Scientist: The target is human ribosomal protein eL22-like: MAPQKDRKPKRSTWRFNLDLTHPVEDGIFDSGNFEQFLREKVKVNGKTGNLGNVVHIERFKNKITVVSEKQFSKRYLKYLTKKYLKKNNLRDWLRVVASDKETYELRYFQISQDEDESESED

The starting minibinder is: GPLSPEEKAALRKELEMRAEEVKKMIKKYRPSKLIRRSFREVEREMKKPVPDLKNAVLQAKIIKIFIERMAARQ

The predicted pose of the binder on its target:
């Protein structure tokens, strides 16, 4: 097996993580479907569906790692994740929270204790 | 893609079972207005001629989880 000899040239590789553990373990989040959404929606050279060897997406259990050979911001990953949550009617229940400098986590909103905060109007 | 007739029938049966369960849990635990409103939306979706079965099932599952997490704190 060939070694990763071209690995990690300075600032030519961007790596970010998505921790999906809680909603996946609760059975309400399909990490495989989300992985596919990312593969289809991440733009390379202004085109979606164009990952090639530039963007690599891996899924291990309840975490997704995105590795890019081109400029790729953590903020862009958050944007795509929020778009997925809205498309799949999860935005009312889940927040995208930075858990460290390279990782976002999906967390539930705090609803069960504070009825008045979830009430906007009738 | 479109669901097969078998997949639709299975989802409809699952939705009916989950909705009945959530209805009982709402009566028992009296969750927040957001949760109750969300369940009314599931019930409304179930009555449509062409319901979004996958989404309705998903929402019913989430509602149950939130109620269970509330109840577990008791």
């Amino acid at each position: 097996m060939a070694p990763q000899k071209d690995r990690k040239p300075k600032r030519s590789t961007w790596r970010f993580n998505l921790d999906l553990t809680h909603p996946v373990e609760d059975g309400i989040f399909d990490s495989g479907n989300f992985e596919q959404f990312l593969r289809e929606k991440v733009k390379v050279n202004g085109k979606t569906g164009n990952l090639g060897n530039v963007v690599h997406i891996e899924r291990f259990k309840n975490k997704i790692t995105v590795v890019s050979e081109k400029q790729f911001s953590k903020r862009y990953l958050k944007y795509l994740t929020k778009k997925y949550l809205k498309k799949n009617n999860l935005r009312d229940w889940l927040r995208v929270v930075a858990s460290d400098k390279e990782t976002y986590e999906l967390r539930y909103f705090q609803i069960s204790q504070d009825e008045d905060e979830s009430e906007s109007e009738d | 893609g479109p669901l097969s007739p078998e997949e639709k029938a299975a989802l409809r049966k699952e939705l009916e079972m989950r909705a009945e369960e959530v209805k009982k849990m709402i009566k028992k635990y009296r969750p927040s207005k957001l949760i109750r409103r969300s369940f009314r939306e599931v019930e409304r979706e179930m009555k449509k001629p062409v319901p979004d079965l996958k989404n309705a099932v998903l929402q019913a599952k989430i509602i149950k989880i939130f109620i269970e997490r509330m109840a577990a704190r008791q």

Colleague: All structures and binding effects here are computed predictions, not laboratory measurements.

Scientist: Binder Asn55, in helix 3, hydrogen-bonds to target Asn89. Assume Asn55→His is introduced. Is binding predicted to drop?

Colleague: Yes, it's predicted to drop sharply. Histidine only grazes target Lys87 and Asn88, the binder shifts, and its Gln59 loses a hydrogen bond to target Trp93. The ring may be too bulky here.

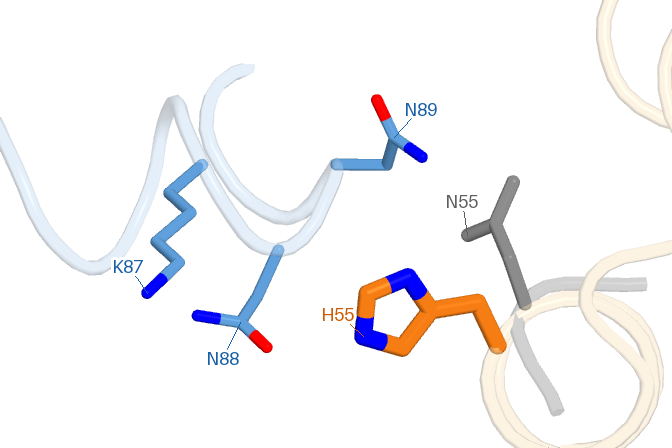
Asn55→His near target Lys87, Asn88 and Asn89, with the old side chain gray, the new orange and target residues blue. Here and below, any dashes link polar atoms that lie close in one sampled model; the discussion ignores those that don't recur across predictions.

Scientist: Binder Ile35, in helix 2, rests against target Trp93. Is binding enhanced by Ile35→Trp?

Colleague: No, predicted binding is greatly diminished. The new ring still meets Trp93, but the binder shifts and its Ser38 and Ile63 lose contact with that residue. Crowding is a likely cause.

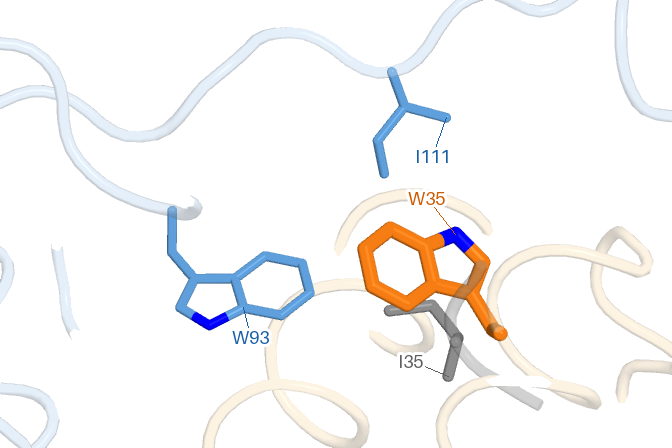
Ile35→Trp with target Trp93 and Ile111.

Scientist: Binder Ile62, in helix 3, touches target Ile28 and Trp93. Might Ile62→Leu make a weaker binder?

Colleague: Not weaker, just about equivalent in the prediction. Leucine keeps both hydrophobic partners, as seems reasonable for a side chain of the same size.

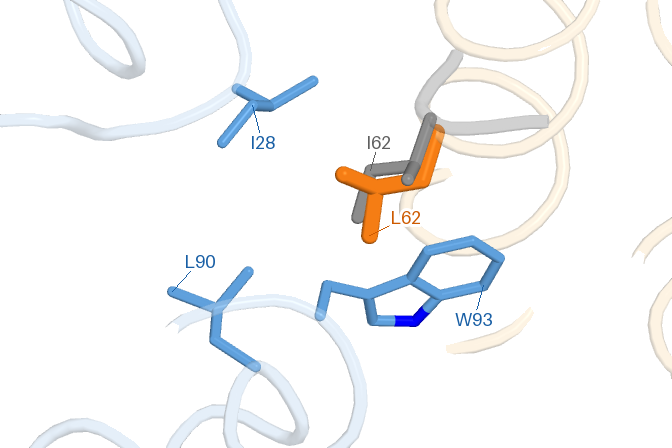
Ile62→Leu with target Ile28, Leu90 and Trp93.

Scientist: Ser32, in a binder loop, only brushes target Ile111. So if I introduce Ser32→Ala, does binding go down?

Colleague: No, predicted binding goes up greatly, and this becomes the parent. Alanine merely skims target Ile111 and Ser112, so the contacts don't explain the gain.

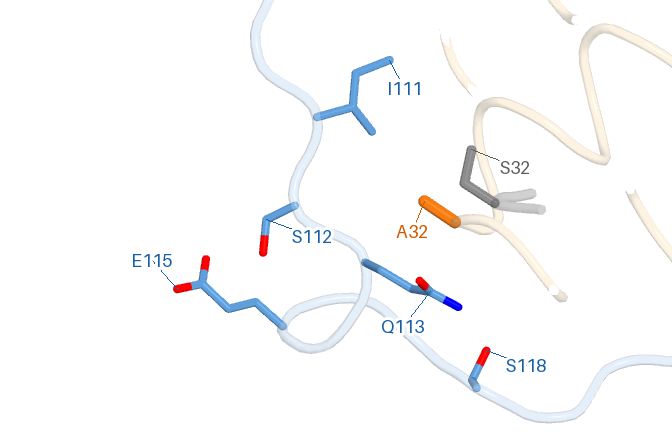
Ser32→Ala with target Ile111, Ser112 and Gln113.

Scientist: Binder Arg40, in helix 2, has no lasting target contact. Assuming Arg40→His, is binding predicted to drop?

Colleague: No, it's predicted to stay level. Histidine finds no stable partner either, which probably makes the swap unimportant.

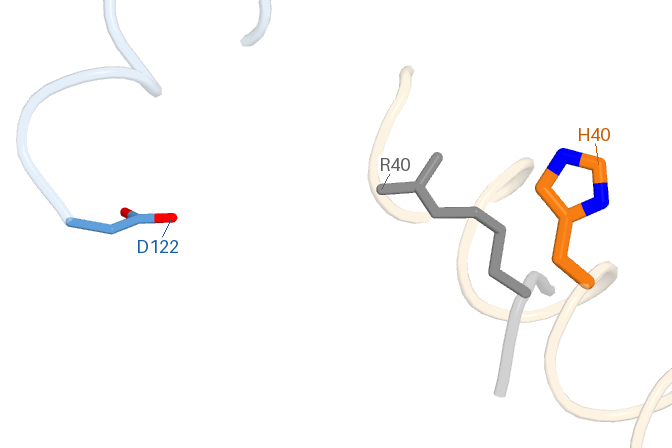
Arg40→His with target Asp122.

Scientist: Binder Lys33, also in helix 2, lacks a consistent target partner in this parent. Does Lys33→Asn enhance binding?

Colleague: No, modelled binding is diminished. Asparagine hydrogen-bonds to target Asp116, but binder Ile35 and Ile63 come away from target Trp93. A bond to the acidic tail may not repay that lost packing.

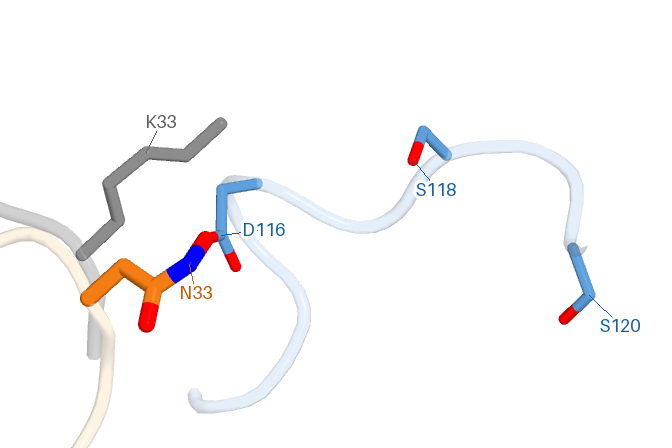
Lys33→Asn with target Asp116, Ser118 and Ser120.

Scientist: Binder loop residue Pro31 has no regular target contact, while Ile62 touches target Ile28 and Trp93. I wonder whether Pro31→Asn/Ile62→Leu makes a weaker binder.

Colleague: Yes, a weaker one by prediction. Asn31 reaches target Gln113 and Leu62 adds target Leu90, but binder Lys61 loses its hydrogen bond to the target's Gly27 backbone. Removing proline might loosen the loop, though neither mutation is tried alone on this parent.

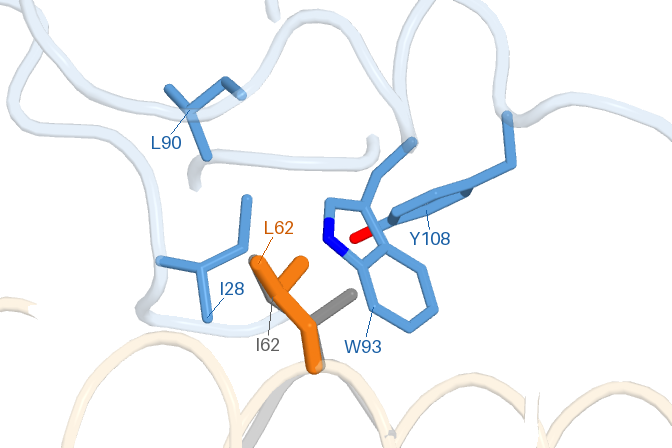
Ile62→Leu with target Ile28, Leu90, Trp93 and Tyr108.

Scientist: Binder Arg69, in helix 3, lies against target Tyr108. If I introduce Arg69→Ile, does binding go down?

Colleague: Yes, predicted binding drops. Isoleucine still touches Tyr108, while binder Ile35 leaves target Trp93. That loss also accompanies the harmless Arg40→His, so the cause is unclear.

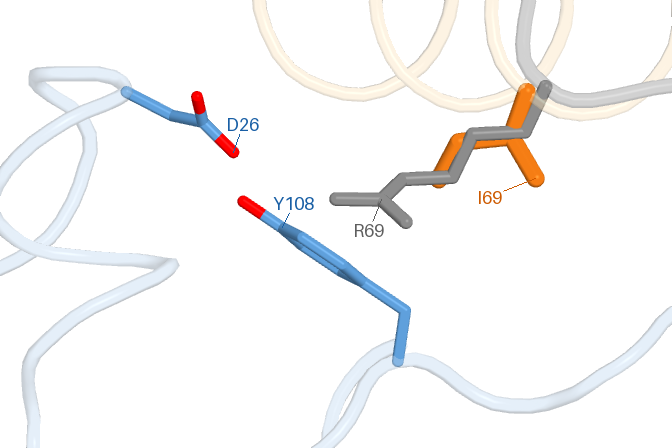
Arg69→Ile with target Asp26 and Tyr108.

Scientist: Binder Ser38 in helix 2 touches target Trp93, and Phe66 in helix 3 meets target Trp93, Tyr108 and Ile111. Assume Ser38→Tyr/Phe66→Gln is introduced. Is binding predicted to drop?

Colleague: No, it's predicted to rise slightly, and both mutations join the parent. Tyr38 spans target Asp92 and Trp93. Gln66 gives up Tyr108 but hydrogen-bonds to the target's Phe109 backbone. Either the broader ring or the new bond could be helping.

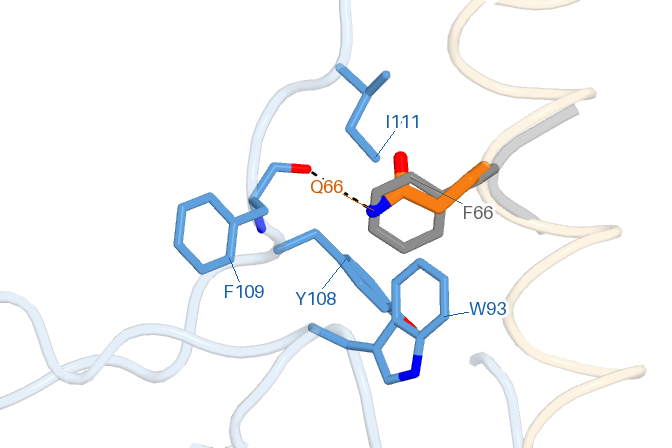
Phe66→Gln with target Trp93, Tyr108, Phe109 and Ile111.

Scientist: Binder Arg69 still leans on target Tyr108. Is binding enhanced by Arg69→Ile in this parent?

Colleague: No, computed binding is essentially unaltered, so arginine stays. Isoleucine again keeps the Tyr108 contact, and its earlier cost seems to depend on the surrounding residues.

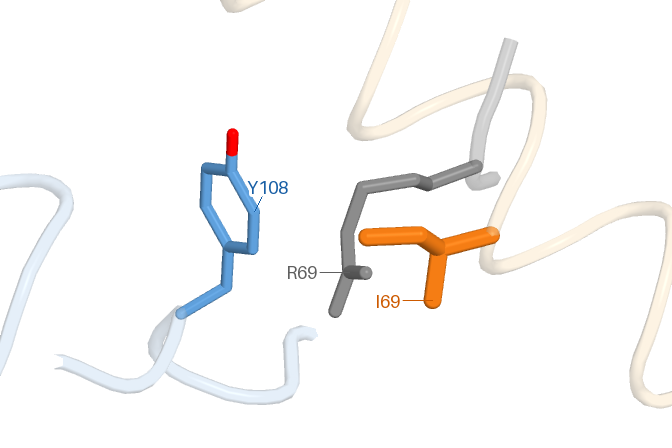
Arg69→Ile with target Tyr108.

Scientist: And binder Ile62, beside target Ile28 and Trp93? Could you tell me whether Ile62→Leu weakens this parent?

Colleague: It's predicted to bind more strongly, in fact, and leucine is carried forward. It touches target Leu90 as well as both old partners. That contact also appears in the losing pair with Pro31→Asn, so any improved fit probably depends on context.

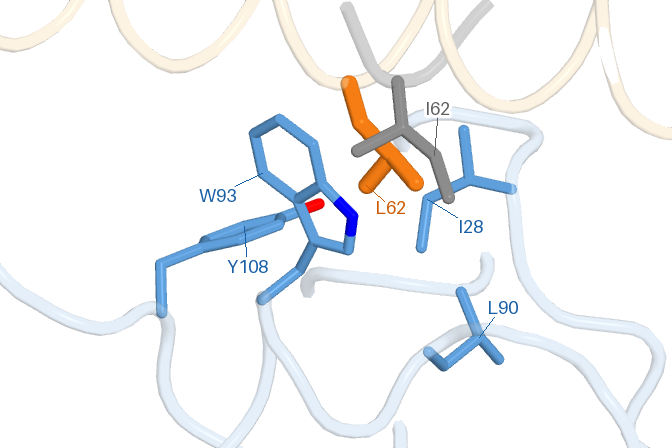
Ile62→Leu with target Ile28, Leu90, Trp93 and Tyr108.

Scientist: Binder Arg73, late in helix 3, touches target Gln110 and hydrogen-bonds to the Ile111 backbone. So with Arg73→Thr, does binding go down?

Colleague: No, it holds steady in the prediction. Threonine makes no lasting contact, while binder Lys33 and Arg36 gain salt bridges to target Glu119. Arginine's contacts appear dispensable or replaceable.

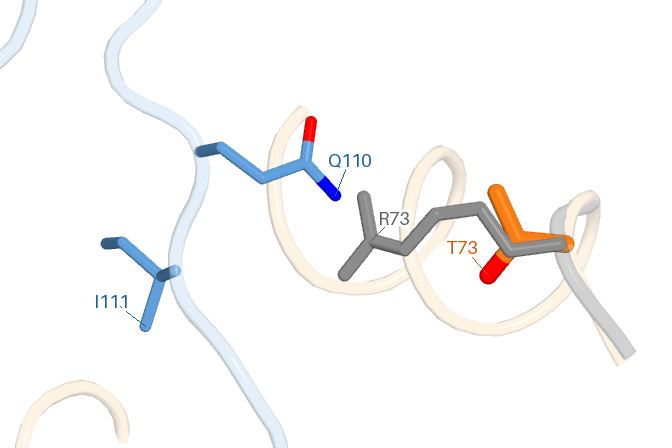
Arg73→Thr with target Gln110 and Ile111.

Scientist: Binder Gln66 touches target Trp93 and Ile111 and bonds to the Phe109 backbone. Assume the reversal, Gln66→Phe. Is binding predicted to drop?

Colleague: No, it's predicted to stay level, and glutamine remains. Phenylalanine contacts target Trp93, Tyr108, Phe109 and Ile111, so wider packing may offset the lost hydrogen bond. This hints that Tyr38 supplies the earlier slight gain, though the parent has since changed.

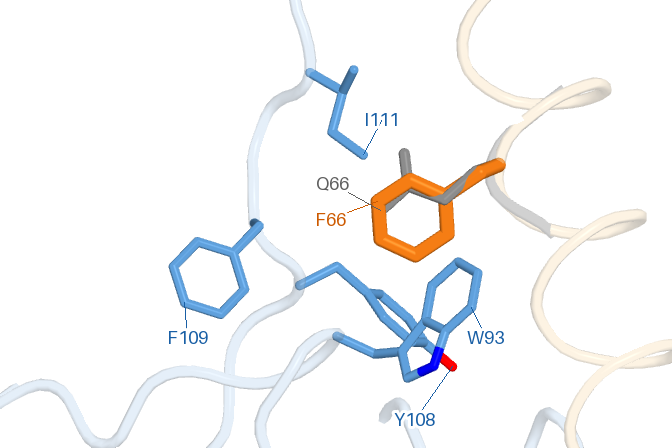
Gln66→Phe with target Trp93, Tyr108, Phe109 and Ile111.

Scientist: Binder Asn55 still hydrogen-bonds to target Asn89. Is binding enhanced by Asn55→Thr?

Colleague: No, predicted binding is essentially unchanged. Threonine preserves the bond that histidine loses, suggesting that a small polar side chain suits this spot.

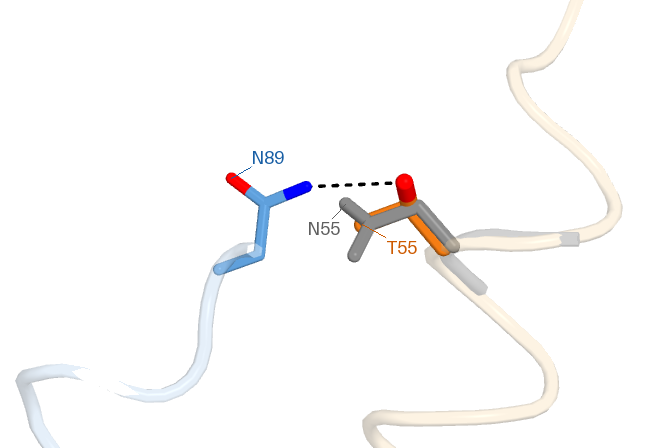
Asn55→Thr with target Asn89.

Scientist: In helix 3, binder Lys61 bonds to the target's Gly27 backbone and touches Ile28, while Leu62 meets target Ile28, Leu90 and Trp93. Would Lys61→Trp/Leu62→Trp make a weaker binder?

Colleague: Yes, it's predicted to be far weaker. No reliable bound arrangement emerges, so the new contacts are unknown. Two large rings may overfill the hydrophobic patch, but this trial can't assign the blame to either.

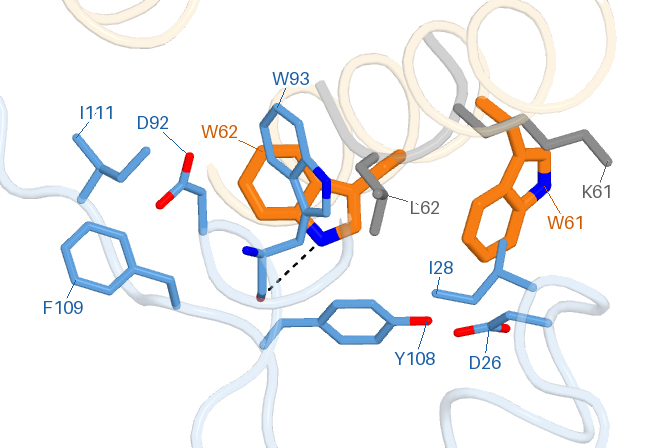
Lys61→Trp/Leu62→Trp with target residues including Asp26, Ile28, Trp93 and Tyr108.

Scientist: Binder Lys33 now touches target Asp114 and hydrogen-bonds to it through its own backbone. If I introduce Lys33→Arg, does binding go down?

Colleague: No, modelled binding holds steady. Arginine keeps those contacts and adds a salt bridge to target Glu117, perhaps worth little because the tail is mobile and exposed to water.

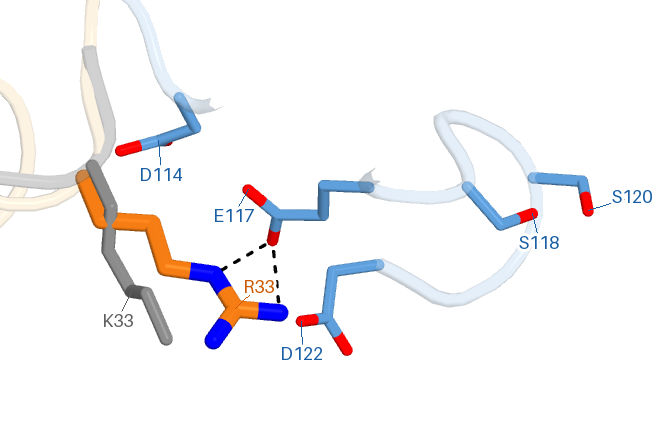
Lys33→Arg with target residues including Asp114 and Glu117.

Scientist: Which design comes out best?

Colleague: The one carrying Ser32→Ala/Ser38→Tyr/Ile62→Leu/Phe66→Gln. Its interface is modelled with confidence, and it's predicted to bind far better than the start: GPLSPEEKAALRKELEMRAEEVKKMIKKYRPAKLIRRYFREVEREMKKPVPDLKNAVLQAKLIKIQIERMAARQ

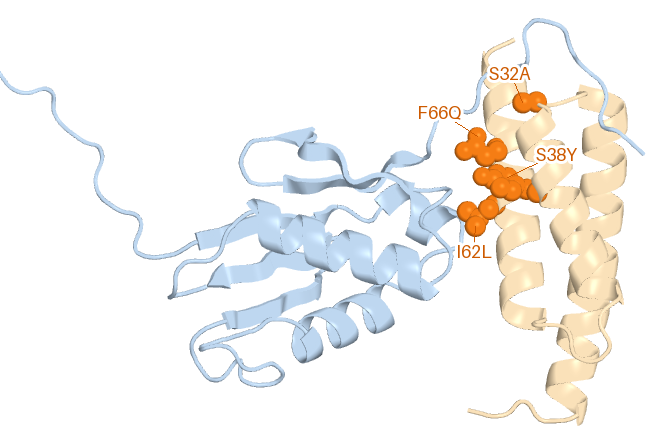
The final complex, with the target pale blue, the binder pale orange and side chains that differ from the start as orange spheres.

Scientist: So what does this target want from a binder?

Colleague: The predictions favor moderately sized hydrophobic side chains over target Ile28, Leu90 and Trp93, supplied by binder Leu58, Leu62, Ile63 and Ile65, with Tyr38 also against Trp93. Hydrogen bonds border that patch: binder Gln59 to target Asn89 and Trp93, binder Lys61 to target Gly27, and asparagine or threonine at binder position 55 to target Asn89.

They also favor alanine at binder position 32, for unclear reasons, and accept glutamine or phenylalanine at 66. Leucine beats isoleucine at 62 only in the later parent, and arginine is the safer choice at 69. Extra contacts from position 33 to the target's acidic tail bring no predicted gain. Above all, the predictions argue against histidine at 55, tryptophan at 35, and paired tryptophans at 61 and 62.